Student: The target is a head-tail adaptor protein from Rhodobacterales. What site does it offer our 94-residue minibinder?

Target sequence: MAKRITAGSLTEAVAFDEPVQATGPGGAVTTVWPERHACRAQFIYARGSEVVEAARLEGRSTFKVRVRQCAAARSITTDWRMRDTRRGTEYAVIEVDAITDRQRVYIVVQSGRASG

Starting binder: QRHLVPRRRFRGMRRYVLIMFRFEVNQRLRNRPYDARLFQRYKRRLRRRIDRAYRRHPGATARELIQRIAAVGRQFVRAFVARIRRERRRRARQ

Predicted structure:
């Protein structure tokens, strides 16, 4: 996580994927993950909600992702996932605030377990 | 029913476990498509199991409760992934 926030601090590259259902061969319905939004982001410290506190009680690290307001960013929900496109890591979206700040959307994310 | 962990906090814990269920399934299946109706069936069963755990342990602390329901979530991830992998193997044989 970044220790300092300055002008131009959207230094990370991320993408957000929506899970959608698609009809496959033979009419079967499956889930696919089209990328819906790719943007610059800042990773910052997350403050708790009940979902964030549950993640922390389980001993998982969480952080907040700050991105520019736009229609695509406002569409992000906790069904979606985030990818760090430079590092190739995936994160669960566990909380979204698209309404408090008119210039930014804040997304709380958490990495999954590395292995099962 | 009176619980040591308030209902509002439990709902947050439940939501967390359900979010992680989808995420971990996708990671283990390497983001390949899977049967959406089957996924929703497992998710509904998981939610019911989580709700049962809350009802049956009113004296559980927050740490005890999240440990219990997160463990159930991991069991469901394994079960669903195993089910999908069996189906893929059967199709590949044909």
């Amino acid at each position: 996580m970044a220790k300092r926030i300055t002008a131009g601090s959207l230094t990370e590259a991320v993408a957000f994927d929506e899970p959608v259902q698609a009809t496959g061969p033979g009419g079967a319905v499956t889930t696919v993950w089209p990328e819906r939004h790719a943007c610059r982001a800042q990773f910052i410290y997350a403050r708790g909600s009940e979902v964030v506190e549950a993640a922390r009680l389980e001993g998982r690290s969480t952080f907040k992702v700050r991105v520019r307001q736009c229609a695509a960013a406002r569409s992000i929900t906790t069904d979606w996932r985030m990818r760090d496109t430079r590092r190739g890591t995936e994160y669960a979206v566990i909380e979204v605030d698209a309404i408090t700040d008119r210039q930014r959307v804040y997304i709380v994310v958490q990495s999954g377990r590395a292995s099962g | 029913q009176r619980h040591l962990v308030p209902r509002r906090r439990f709902r947050g814990m439940r939501r967390y476990v359900l979010i992680m269920f989808r995420f971990e399934v996708n990671q283990r299946l390497r983001n390949r498509p899977y049967d959406a109706r089957l996924f929703q069936r497992y998710k509904r069963r998981l939610r019911r199991r989580i709700d049962r755990a809350y009802r049956r342990h009113p004296g559980a602390t927050a740490r005890e409760l999240i440990q219990r329901i997160a463990a159930v979530g991991r069991q469901f991830v394994r079960a669903f992934v195993a089910r999908i992998r069996r189906e893929r193997r059967r199709r590949a044989r044909q």

Tutor: The site combines an acidic target helix, spanning E50 to E58, with neighboring strands and loops that include W33, A92 and I94. The binder meets it mainly through helix 1, with further contacts from the following loop and helices 2 and 3. The structures and binding effects, however plausible, are computed rather than measured.

Student: What happens with E24→R in helix 1 and Y34→Q in the loop?

Tutor: Predicted affinity is about unchanged, so the starting design remains the running best. Binder E24 forms a salt bridge with target R60, whereas arginine puts a like charge there. Binder Y34 rests against target T31 with a backbone hydrogen bond, while glutamine bonds to target Q21 instead. The binder also shifts, loosening contacts at its Y16 and F23.

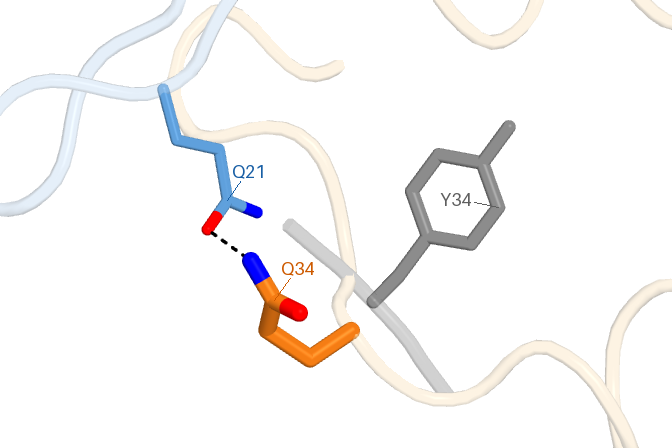
Y34→Q near target Q21, with the old binder laid onto the new pose; old side chains are gray, new ones orange and target residues blue. These views use one predicted model apiece and draw its polar contacts as dashes; the text counts only contacts that most of the models share.

Student: And R15→I, R22→L and N26→R, all in helix 1?

Tutor: Predicted affinity falls. Originally, binder R15 touches target V51, while R22 and N26 lie against target W33, with N26 hydrogen-bonding to it. The mutant cannot be placed reliably, so disruption around that tryptophan is only a possible cause.

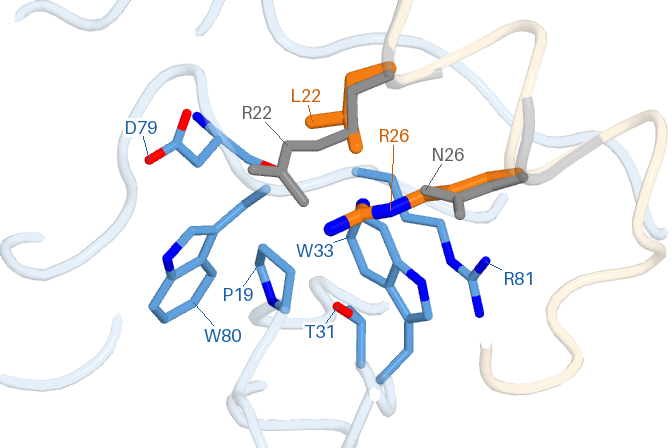
N26→R and R22→L, laid onto the earlier pose near target W33, D79 and R81.

Student: What about P33→N in the loop?

Tutor: It is expected to make little difference. The proline sits against target T30 and V32, whereas asparagine only grazes target Q21 as the binder shifts. Those proline contacts seem dispensable, but the mutation is not kept.

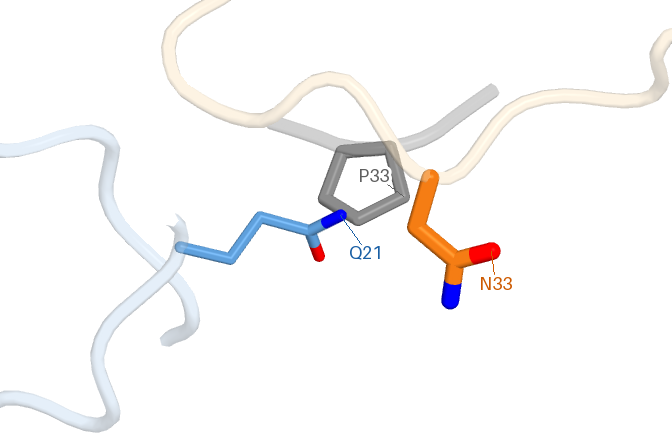
P33→N near target Q21, with the old binder laid onto the new pose.

Student: How do M20→W in helix 1 and R74→D in helix 3 fare?

Tutor: They bring a large predicted loss. Binder M20 lightly touches the target around A92 and Q110, and R74 forms a salt bridge with target E58. Tryptophan may be too bulky, and aspartate may repel that glutamate, but there is no trustworthy mutant pose to check either idea.

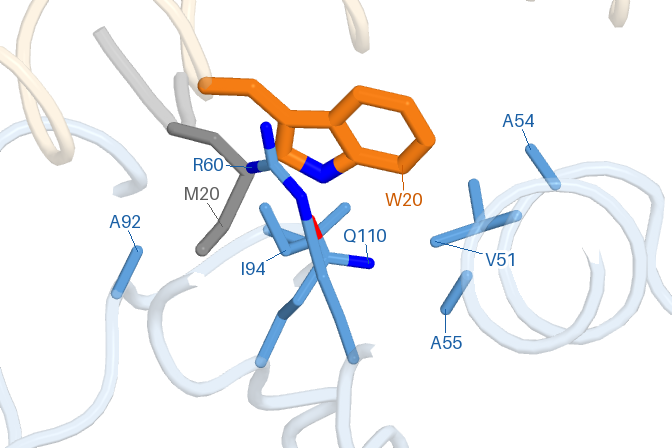
M20→W among target R60, A92, I94 and Q110.

Student: What does E24→R do alone?

Tutor: Predicted affinity rises, making this the running best. Position 24 trades its salt bridge with target R60 for one with target E58, and binder R22 gains one with target D79. These apparently outweigh having binder R24 and R74 near the positive R60. Since the earlier pairing showed no predicted gain, Y34→Q seems to cancel the benefit.

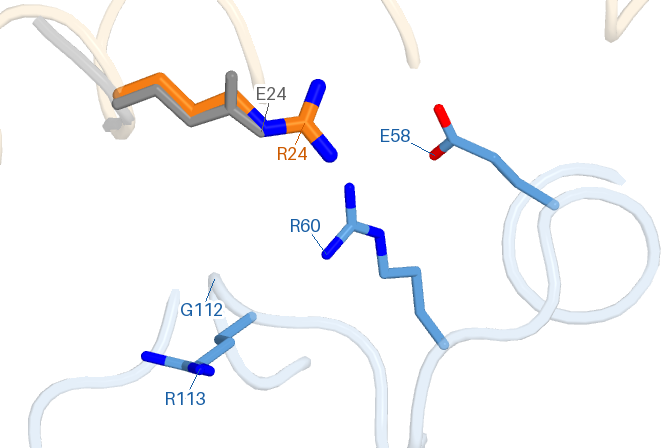
E24→R with target E58, R60, G112 and R113.

Student: Building on that, what about M13→F in helix 1?

Tutor: Predicted binding holds level, so methionine stays. The ring extends contact from target A54 to E50 and E53, but other contacts come and go, including a loss between binder Y34 and target T31. Covering more of this helix is apparently not enough.

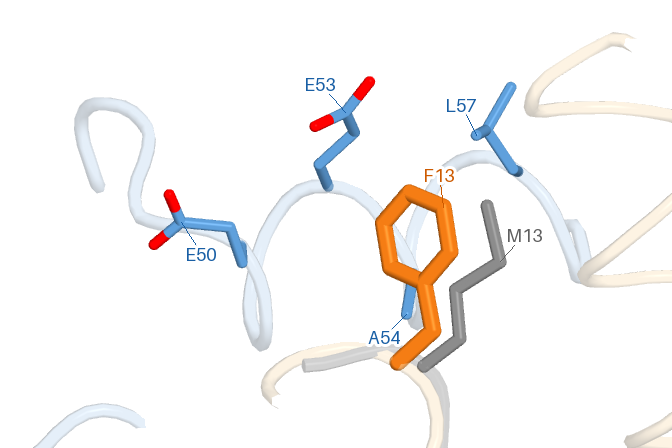
M13→F beside target E50, E53 and A54.

Student: And M13→Y with R32→E in the loop?

Tutor: The pair is predicted to boost binding and is carried forward. Tyrosine covers the same target residues as phenylalanine but adds a hydrogen bond to E53, whose carboxylate suits a hydroxyl donor. That bond is a plausible cause, although binder position 32 changes too, going from no stable contact to brushing target T30, so the credit cannot be assigned.

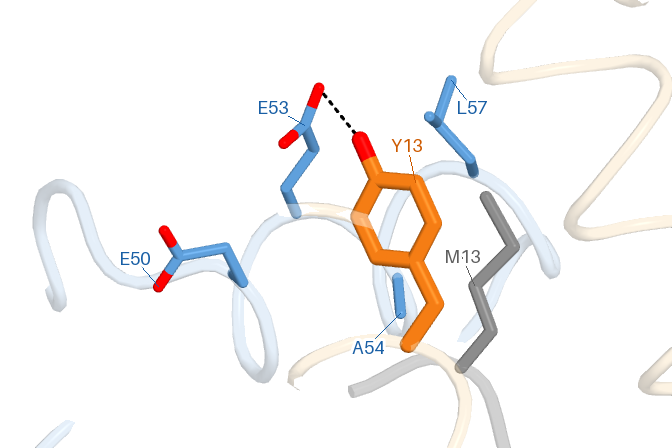
M13→Y beside target E50, E53 and A54.

Student: What comes of I66→V and R88→Q, both in helix 3?

Tutor: A predicted gain, and both join the running best. The smaller valine touches target A54 and L57 just as isoleucine does, and binder position 88 has no lasting contact in either form. The contacts do not explain this improvement.

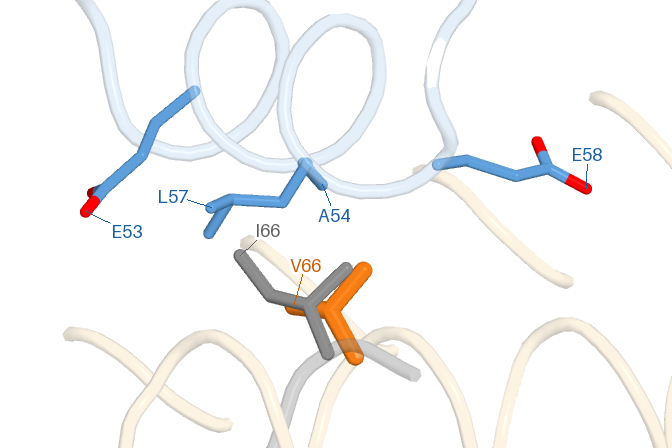
I66→V near target A54 and L57.

Student: Does V77→T, in the same helix, change anything?

Tutor: Predicted affinity hardly moves, and valine is retained. Neither side chain engages the target consistently, which fits the tolerance for a polar group of similar size.

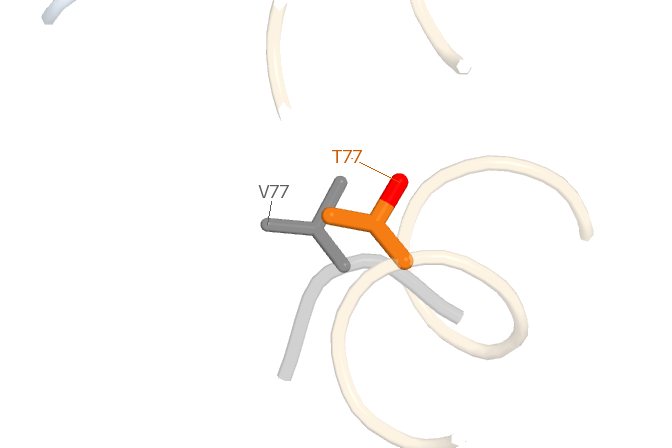
V77→T, with no target residue close enough to draw.

Student: How about R9→Y in helix 1 with R63→I in helix 3?

Tutor: Predicted affinity falls sharply. Binder R9 lies against target E50 and forms a salt bridge with E53, whereas tyrosine merely skims target V51. Binder Y13 also loses its hold on E50 and E53, bonding to target E58 instead. Position 63 touches target L57 either way, so the lost charge at 9 is the likelier cause, though it is not isolated.

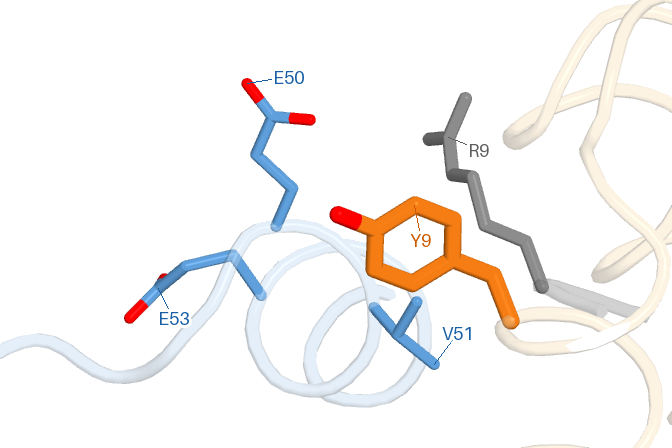
R9→Y near target E50, V51 and E53.

Student: What follows from Y16→M and Q27→Y in helix 1?

Tutor: They are expected to hurt badly. Binder Y16 nestles among target V51, A54, A55, E58 and I94, hydrogen-bonding to E58 and Q110. Methionine retains only V51 and A54. Position 27 goes from glancing contacts to lying against target W33 and R81 and bonding to E90, while binder N26 loses W33. Losing the well-connected tyrosine probably outweighs whatever the new one adds.

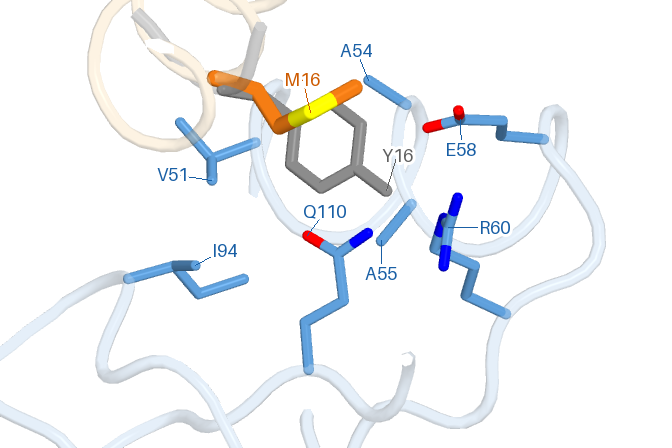
Y16→M among target V51, A54, E58, I94 and Q110.

Student: And P33→A, back in the loop?

Tutor: There is no clear predicted change, so proline stays. In the running best it only brushes target T30, while alanine settles against V29 and T30. As with asparagine, this binder position appears tolerant.

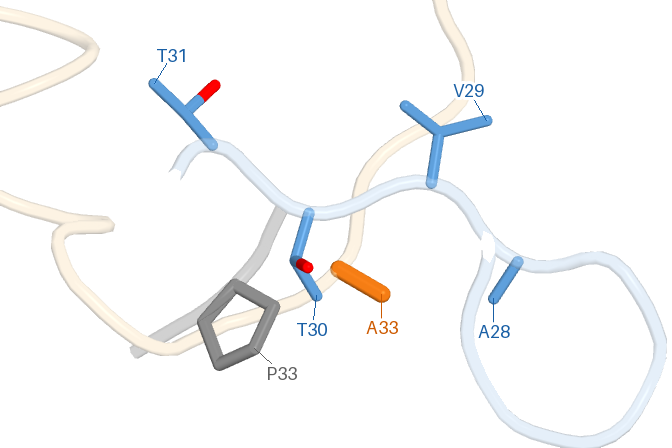
P33→A beside target V29 and T30.

Student: What about N26→H, R44→A and V72→L, one in each helix?

Tutor: Together they are expected to help, and this mutant becomes the running best. Histidine keeps the asparagine's contact with target W33, and its ring may suit the flat indole better. Binder positions 44 and 72 make no sustained target contact before or after. Elsewhere, binder R22 settles against target D79, and R24 hydrogen-bonds to the backbone of target G112. No single mutation can claim the gain.

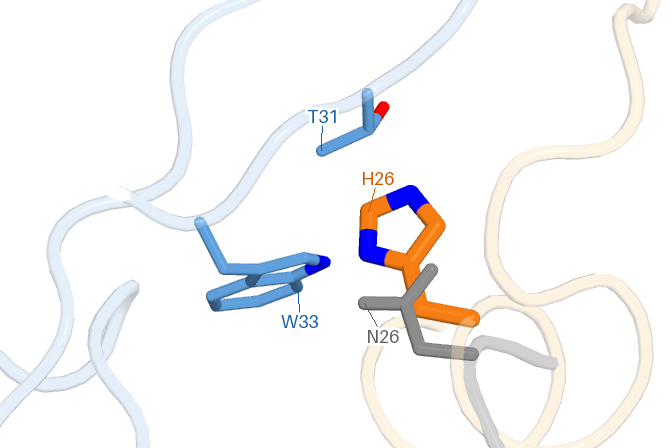
N26→H with target T31 and W33.

Student: Suppose M20→N, F23→S and Y34→F come together?

Tutor: That is predicted to diminish binding greatly. Binder M20 and F23 cover target A92 and its surroundings, with the ring also reaching E90 and Y91. Asparagine offers only a hydrogen bond to target Q110, and serine scarcely reaches target T78. Binder Y34 bonds to target Q21 and the V29 backbone, whereas phenylalanine loses contact in a shifted pose. Both lost nonpolar packing and a released loop could contribute.

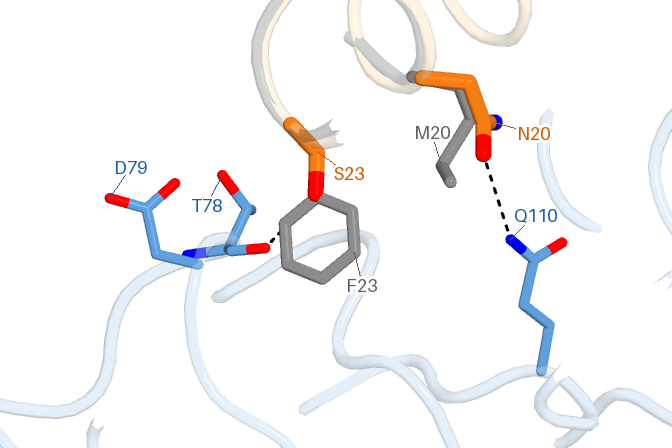
F23→S and M20→N near target T78, D79 and Q110, with the old binder laid onto the new pose.

Student: How does the mutant with Y13→E, M20→Y and F23→L do?

Tutor: It suffers a large predicted loss, and its placement is uncertain. Glutamate would face the target's acidic E50 and E53, where tyrosine supplies packing and a hydrogen bond. Enlarging binder position 20 and shrinking 23 might also spoil the fit around target A92, but these are inferences from the old contacts.

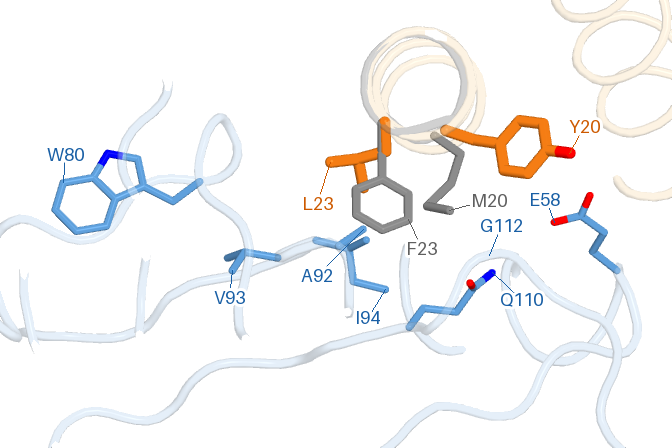
F23→L and M20→Y, laid onto the earlier pose near target A92, I94 and Q110.

Student: What about Y13→F with R74→V?

Tutor: Here predicted affinity falls. Phenylalanine preserves the ring's packing but cannot hydrogen-bond to target E53. Valine gives up the salt bridge to target E58, and binder R24 loses its bond to target G112. These polar links seem valuable, though their shares cannot be separated.

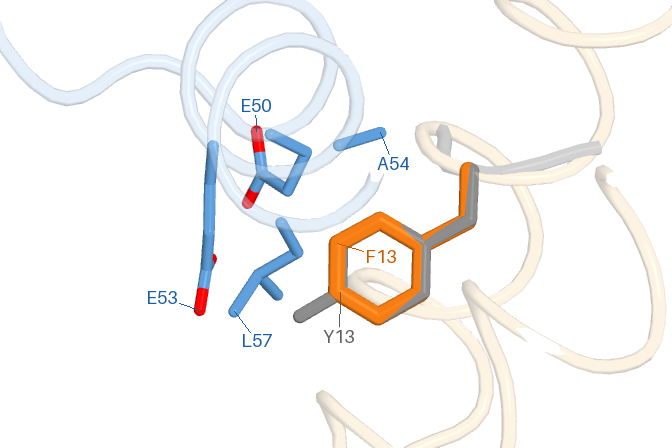
Y13→F beside target E50, E53 and A54.

Student: And I19→V with Q27→R in helix 1?

Tutor: Predicted affinity stays about the same, so neither is kept. Valine preserves isoleucine's contacts with target T78 and I94. Arginine replaces faint contacts with hydrogen bonds to the target backbone at S111 and G112, but approaches the positive target R113. Binder R24 loses its G112 bond while R15 gains a salt bridge to target E95, so the changes may offset one another.

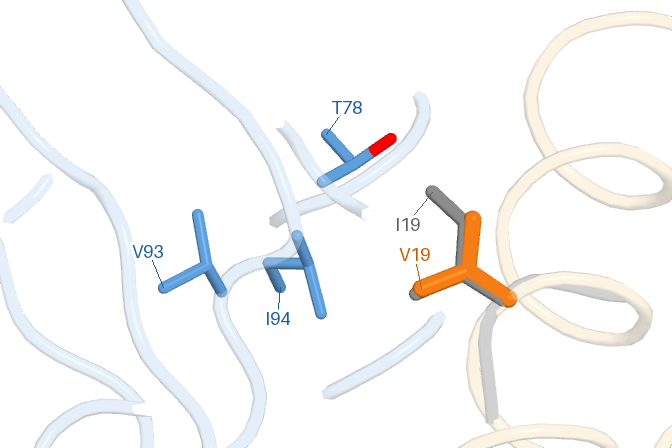
I19→V near target T78, V93 and I94.

Student: Which design is best overall?

Tutor: The one carrying M13→Y, E24→R, N26→H, R32→E, R44→A, I66→V, V72→L and R88→Q. Its predicted binding is far better than the starting design's, and its interface is modelled with confidence.

Final binder: QRHLVPRRRFRGYRRYVLIMFRFRVHQRLRNEPYDARLFQRYKARLRRRIDRAYRRHPGATARELVQRIAALGRQFVRAFVARIRREQRRRARQ

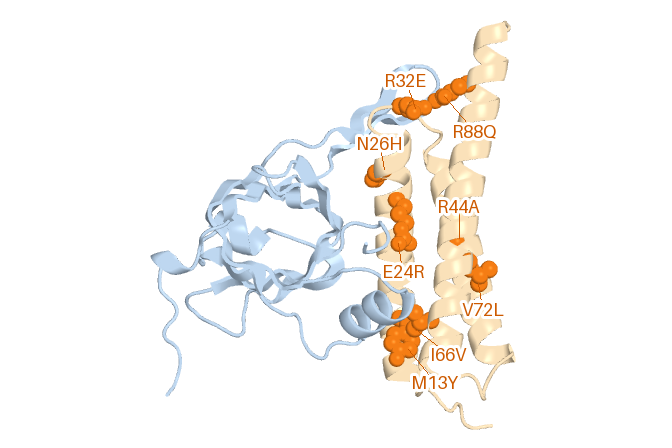
The final complex, with the target pale blue, the binder pale orange and side chains that differ from the start as orange spheres.

Student: So what does this target want from a binder?

Tutor: The predictions favor positive charge along the target's acidic helix, with binder R8 and R9 facing E50 and E53, and binder R24 and R74 facing E58. They favor tyrosines at binder positions 13 and 16, which both pack and hydrogen-bond.

Over the target's strands, they favor nonpolar binder residues: isoleucine or valine at 19, flexible methionine at 20 and phenylalanine at 23. Binder H26 against target W33, V66 against target A54 and L57, and Y34 bonded to target Q21 and V29 complete the preferred arrangement. Binder positions 33 and 77 tolerate the changes tried.

They disfavor removing the salt bridges at 9 and 74, facing the acidic helix with acidic residues, losing the rings at 16 or 23, and putting bulky aromatics at 20. Those warnings all come from combined mutations, and only E24→R shows a predicted gain on its own.